Substitutions in a minibinder against coiled-coil domain-containing protein 25

The target was coiled-coil domain-containing protein 25.

Target sequence: MVIKFTSNVVSPPALLYMGVDKYENEELIKYGWPEDVWFHVDKVSSAHVYLRLPKGMTIDTIPQALIDDCCQLVKANSIEGNKMHDVGIVYTMWENLKKTGDMAVGQIGFHDHKKVKRCVVAKRINEIVNRLNKTEVKEDIDYRPAFNSDNLITMRDTT

Starting binder sequence: EKSFFQEFEDFAKSKNPSYGKVSLDKSMSPEEVNAKKYDFYPKQRKLMAEYLKKELKGYSEEEKEKKEDEFFAEYKDNVSKYFNQ

Folding the sequences together gives this model.
Amino acid sequence: MVIKFTSNVVSPPALLYMGVDKYENEELIKYGWPEDVWFHVDKVSSAHVYLRLPKGMTIDTIPQALIDDCCQLVKANSIEGNKMHDVGIVYTMWENLKKTGDMAVGQIGFHDHKKVKRCVVAKRINEIVNRLNKTEVKEDIDYRPAFNSDNLITMRDTT
Amino acid sequence: EKSFFQEFEDFAKSKNPSYGKVSLDKSMSPEEVNAKKYDFYPKQRKLMAEYLKKELKGYSEEEKEKKEDEFFAEYKDNVSKYFNQ
Repeated sequence: MVIKFTSNVVSPPALLYMGVDKYENEELIKYGWPEDVWFHVDKVSSAHVYLRLPKGMTIDTIPQALIDDCCQLVKANSIEGNKMHDVGIVYTMWENLKKTGDMAVGQIGFHDHKKVKRCVVAKRINEIVNRLNKTEVKEDIDYRPAFNSDNLITMRDTT
Repeated sequence: EKSFFQEFEDFAKSKNPSYGKVSLDKSMSPEEVNAKKYDFYPKQRKLMAEYLKKELKGYSEEEKEKKEDEFFAEYKDNVSKYFNQ
């Protein structure tokens, strides 16, 4: 079951989503989308928040307001990160996530460390977190396309 | 011998000889390239889903999971090739 959010700081609104636990996070890494940017609290156990990168936008051109929404969401949904001040957040394209067979659940690496971007969140901003939480939709999906055509694509304009 | 993912790509080309041929210009901005990715990847994902559903019919759930895991591991390693100059 993924948790979907909508950020209206850009137009059309951007899709954010996250896994509910570390096991769903493993599935999202396996069956991820090339357009998605992964956000994680640095150095500690964290939620995995994905931004479906809007059409025409690159990871280098994400507006700061949208970066702030993603970073606040990942911080607020991370047990240790939510309690921290001046929290480091890392983000990179889904394709840059490295998961090998010898890695434990919750372990993840990067293919190219130079493609990992960083930001710092000083503190929780309730306006951002509360606004995103009001858009929350929980969706029970099958990540594997062979069983189900239901997936994250319905939040995306393909025209 | 071809991998399962490579067999999918052969199938995709048999349906559309232009499959995987993305028209790129060296003068394109990164934003223009992203717009091309936005047109390509969802269509590719839908075609992969259709192929997997058909080709995995009759396998056990355990074997379907194993085959899909291997397929997507290779897909993930190859996603950049369609837009690499």

All structures and changes in binding reported here were computed, not measured.

Step 1. The starting binder received D69S/Y75R. D69 had formed a salt bridge with target K30 and a hydrogen bond with target Y31, while Y75 had grazed target P34. The variant was predicted to bind more tightly and became the working design. S69 hydrogen-bonded to target K30, and R75 lay against target P34 and bonded to the backbone of G32. Arginine's long, hydrogen-donating side chain may have suited this loop, but neither substitution was tested alone.

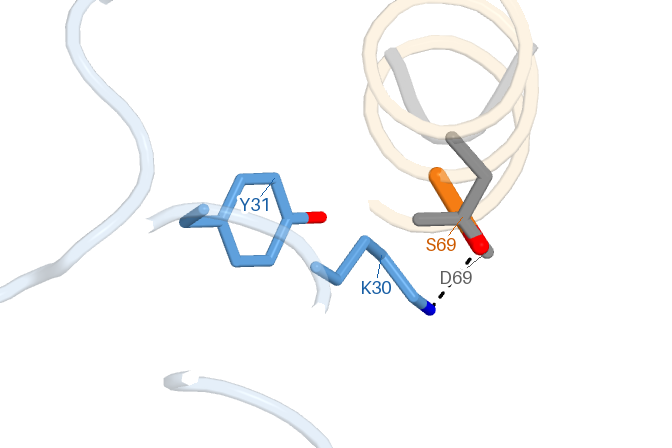
D69S beside target K30 and Y31, with the old side chain gray, the new one orange and target residues blue. Throughout, dashed lines are the polar contacts of just the one model drawn; some don't hold up in repeat predictions, and the text doesn't count them.

Step 2. V79L enlarged a valine that had touched target P34, W94 and E95. Predicted affinity rose relative to the working design, and the substitution was kept. L79 retained target P34 and W94, while binder Y38 and K76 gained hydrogen bonds to the target backbone at E35 and E95, respectively. Leucine probably fitted the nonpolar proline and tryptophan surfaces better.

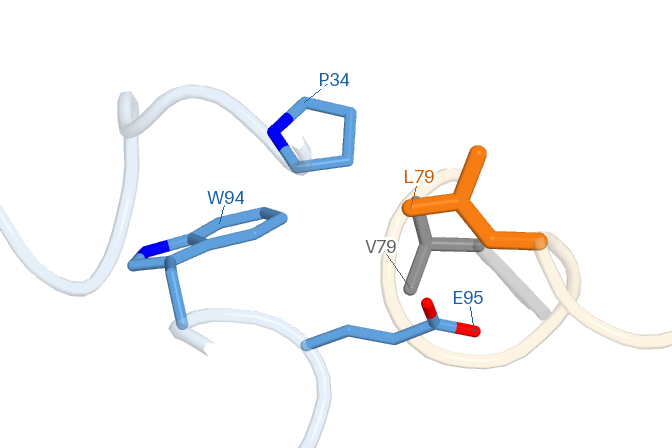
V79L with target P34, W94 and E95.

Step 3. E68L replaced a glutamate that had formed a salt bridge with target R144. Computed binding was essentially unaffected, and the working design stayed as it was. L68 rested against target Y31 instead, suggesting that a nonpolar contact roughly compensated for the lost charge pair.

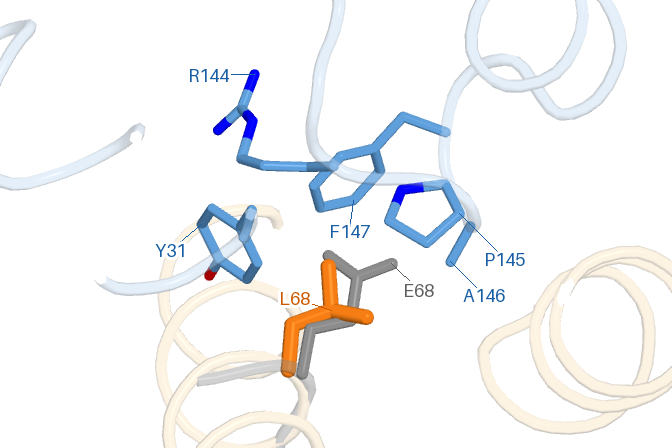
E68L with target Y31 and R144 through F147.

Step 4. S69E replaced a serine that had hydrogen-bonded to target K30 and, through its backbone, to target Y31. The variant was predicted to bind about as well and was not retained. E69 formed a salt bridge with target K30, which apparently offered no net advantage over the serine's hydrogen bonding.

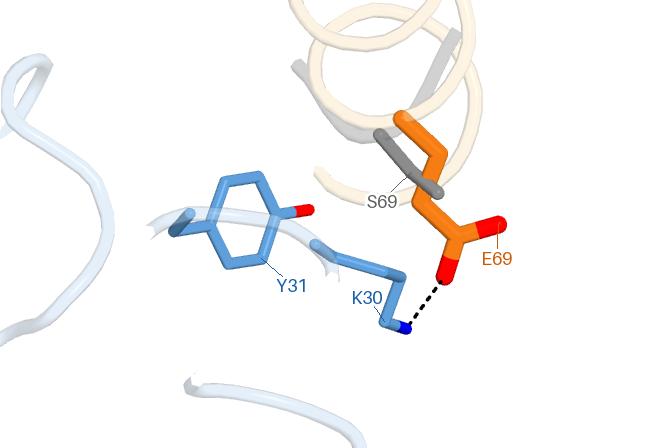
S69E with target K30 and Y31.

Step 5. R75E reversed the charge of a residue that had lain against target P34. The modelled binder held the target far more loosely, and R75 was kept. E75 made no lasting contact, and binder N34 and Y38 lost hydrogen bonds to the target backbone. A carboxylate probably suited the proline and nearby backbone carbonyls poorly.

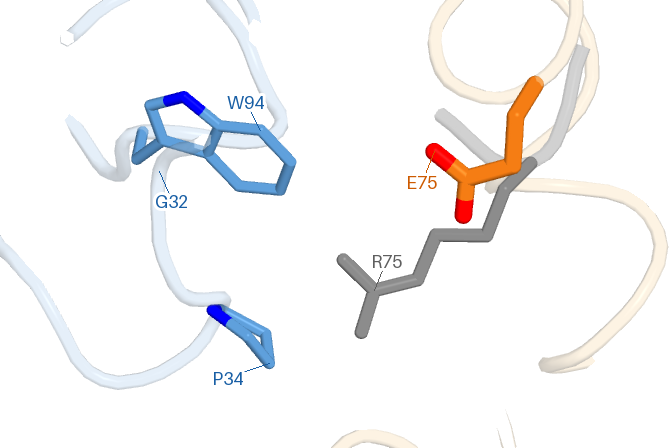
R75E with target G32, P34 and W94.

Step 6. N34L/L52W/E61W introduced three hydrophobic side chains. N34 had bonded to the backbone of target M57 and touched T58, L52 had lacked a stable partner, and E61 had paired with target R144. Predicted affinity fell sharply, and the set was discarded. L34 kept target T58 but lost the hydrogen bond, W52 found no partner, and W61 only brushed target R144. Losing polar interactions with little new packing was a plausible cause.

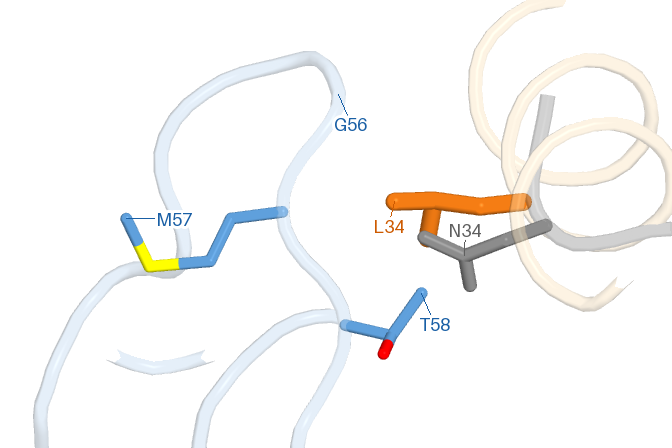
N34L with target G56, M57 and T58.

Step 7. E31K/R45L altered E31, which had skimmed target T58 and T61, and R45, which had contacted target W33 and F147 and formed a salt bridge with E35. Computed binding was greatly diminished, and neither substitution was kept. In a shifted pose, K31 met target G56, while L45 retained only target W33. The lost salt bridge may have contributed, although its effect was not separated from the charge reversal.

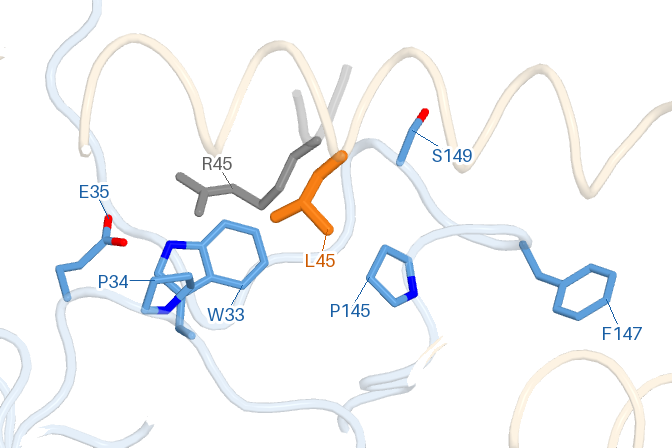
R45L with target W33, P34, E35 and F147.

Step 8. N34Q/P42A/E68L came next. N34 had engaged the target's M57 backbone and T58, P42 had grazed target E35, and E68 had paired with target R144. The variant was predicted to bind better and became the working design. The pose shifted, and Q34 hydrogen-bonded to the target backbone at P54, G56 and M57. A42 had no stable contact, L68 lay against target Y31 and R144, and binder D39 gained a salt bridge with target K55. Glutamine's extra reach was a plausible explanation, since E68L alone had been neutral, but a contribution from P42A or the combination remained possible.

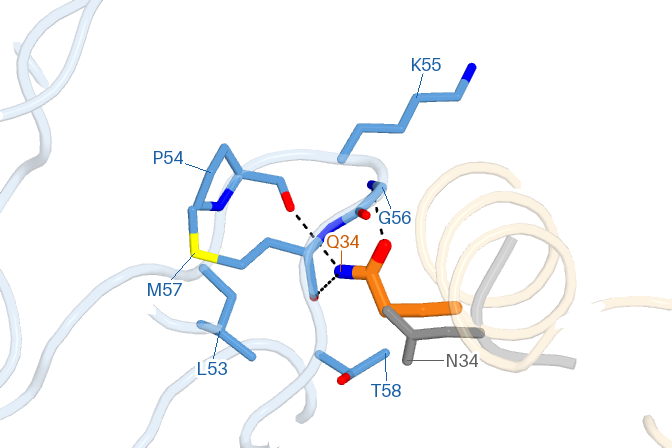
N34Q with target L53 through T58.

Step 9. E31Y/K76R/L79V changed three contacting residues. E31 had touched target G56, K76 had met target W94, E95 and the L97 backbone, and L79 had rested on target P34. Binding was predicted to be much looser, and the set was dropped. Binder Y31 kept target G56, and R76 added a bond to the backbone of target I29, but V79 made only glancing contacts and binder Q34 lost its bonds to target P54 and G56. These losses may have outweighed the new bonds.

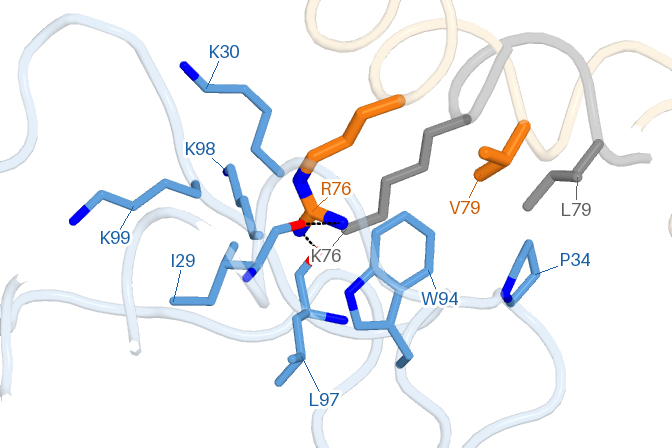
K76R/L79V with target I29, P34, W94 and L97.

Step 10. Q34N/A42P/S69D restored three starting residues. Q34 had bonded to the target's P54–M57 loop, A42 had lacked a stable contact, and the S69 backbone had bonded to target Y31. Expected affinity dropped far below that of the working design, which was retained. The variant could not be placed reliably on the target, so no contacts explained the result.

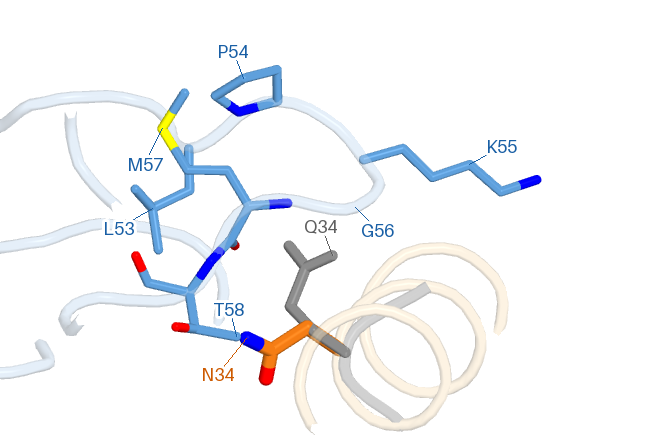
Q34N with target L53 through T58, the variant superimposed on the earlier design's pose.

Step 11. L56Q replaced a leucine with no persistent target contact. Predicted binding was greatly diminished, and L56 stayed. Q56 also lacked a partner, yet the pose moved and binder Q34 lost its bonds to target P54 and G56. Direct contacts did not account for this; the leucine may have supported the binder's own fold.

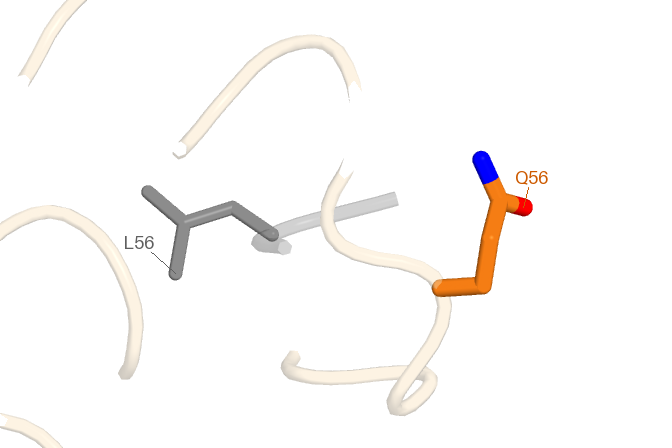
L56Q, with the old binder superimposed on the new pose and no target residue near enough to draw.

Step 12. Y41H/R45Y/L68A was examined. Y41 had contacted target P34 and E35, R45 had touched target W33 and paired with E35, and L68 had met target Y31 and R144. The variant was modelled to bind far worse and was set aside. In an altered pose, H41 kept only target P34, Y45 reached target G32, P34 and R156 without a salt bridge, and A68 scarcely reached target Y31. Reduced packing and the lost charge pair were both likely contributors.

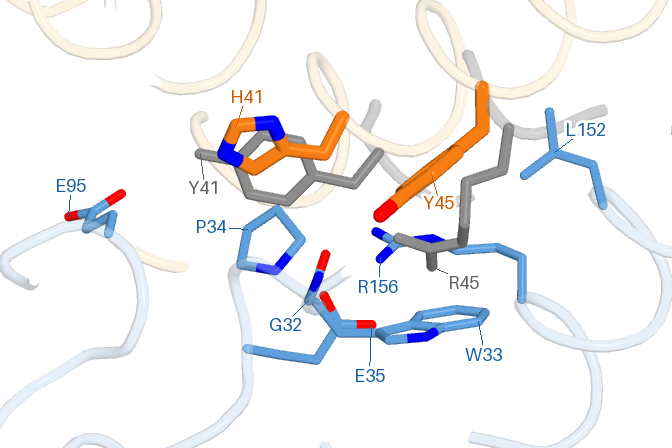
Y41H/R45Y with target G32 through E35, E95 and R156.

Step 13. Q34Y/K53R replaced the glutamine bonded to target P54, G56 and M57, along with a lysine that had no stable contact. The binder was predicted to hold the target more loosely, and the pair was not adopted. Y34 bonded to the backbone of target L53 and touched M57, while R53 grazed target A146. A bulky phenol probably could not reproduce the amide's hydrogen bonding.

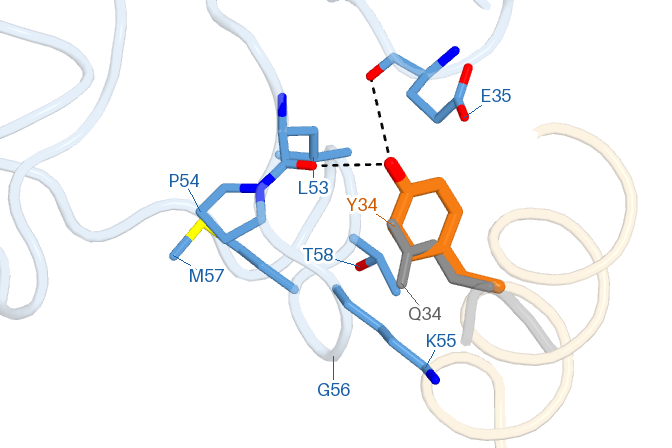
Q34Y with target E35 and L53 through T58.

Step 14. Q34N/Y41R/L79V altered Q34 at the target's P54–M57 loop, Y41 at target P34 and E35, and L79 at target P34. Computed affinity was lowered greatly, leaving the working design unchanged. N34 bonded to target G56 and M57 but no longer P54, R41 added a salt bridge with target E95, and V79 touched target P34, W94 and E95. Shortening binder residues 34 and 79 may have been costly, although an effect of R41 could not be excluded.

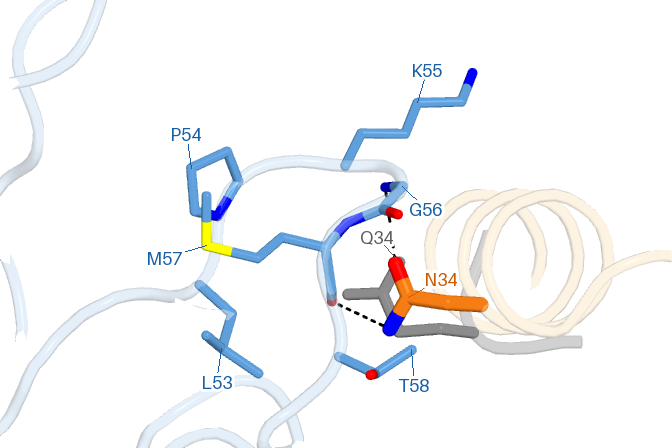
Q34N with target L53 through T58.

Step 15. E31Q/D39E/L52M made three conservative changes. E31 had touched target G56, D39 had formed a salt bridge with target K55, and L52 had lacked a stable partner. Modelled binding was strongly diminished, and none was kept. The binder shifted, with Q31 meeting target T58 and M52 meeting target F147. E39 lost the salt bridge and Q34 its bonds to target P54 and G56, suggesting that this loop demanded precise geometry as well as suitable charge.

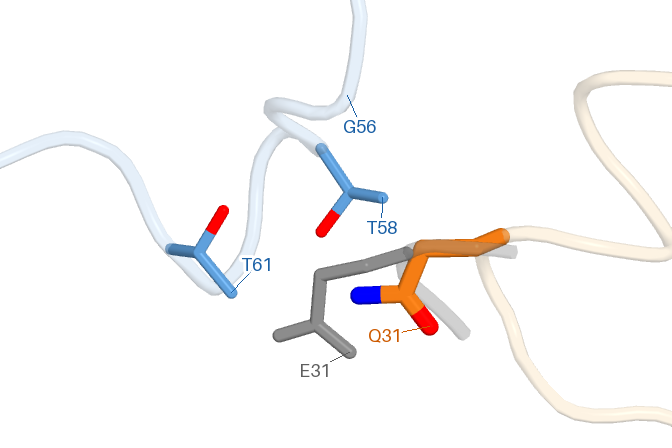
E31Q with target G56, T58 and T61.

Step 16. A35D/L56P/R75K replaced A35, which had touched target K55, L56, which had no lasting contact, and R75, which had lain on target P34. The variant was predicted to bind far worse and was discarded. D35 gained a salt bridge with target R156, but P56 had no partner, K75 only brushed target W94, and the pose moved, again costing Q34 backbone bonds. Proline may have distorted the binder's second helix, though its effect was not isolated.

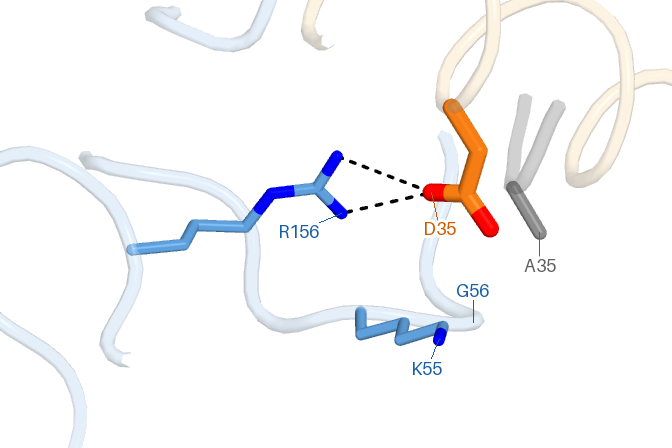
A35D with target K55, G56 and R156.

The best design was that of step 8, carrying N34Q/P42A/E68L/S69 and the remaining substitutions from steps 1 and 2, in full N34Q/P42A/E68L/D69S/Y75R/V79L. It was predicted to bind far better than the starting binder, and its interface was modelled with confidence.

Final binder sequence: EKSFFQEFEDFAKSKNPSYGKVSLDKSMSPEEVQAKKYDFYAKQRKLMAEYLKKELKGYSEEEKEKKLSEFFAERKDNLSKYFNQ

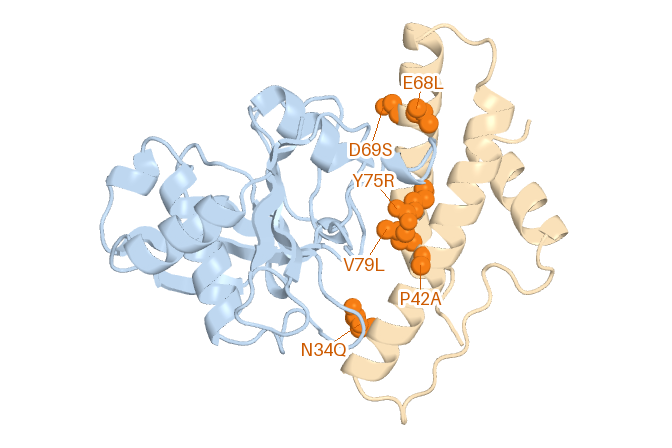
The final complex, with the target pale blue, the binder pale orange and side chains that differ from the start as orange spheres.

Overall, the predictions favored a binder that engaged the target's P54–M57 loop with glutamine at position 34, hydrogen-bonding to the backbone, supported by A35, Y38 and an aspartate at 39 facing target K55. Around target W33, P34 and E35, they favored tyrosine at 41, arginine at 45 and 75, and leucine over valine at 79. Binder K76 met target W94, E95 and L97, while L68 and F72 covered target Y31. Single substitutions supported only the preferences at 56, 75 and 79; the rest were inferred from contacts and combined changes.

Binder position 68 tolerated glutamate or leucine, and 69 serine or glutamate. The predictions disfavored glutamate at 75 and replacement of L56, despite its lack of steady target contact. Combinations that replaced Q34, or removed the salt bridges of D39 or R45, also fared worse, and new salt bridges elsewhere did not rescue their predicted binding.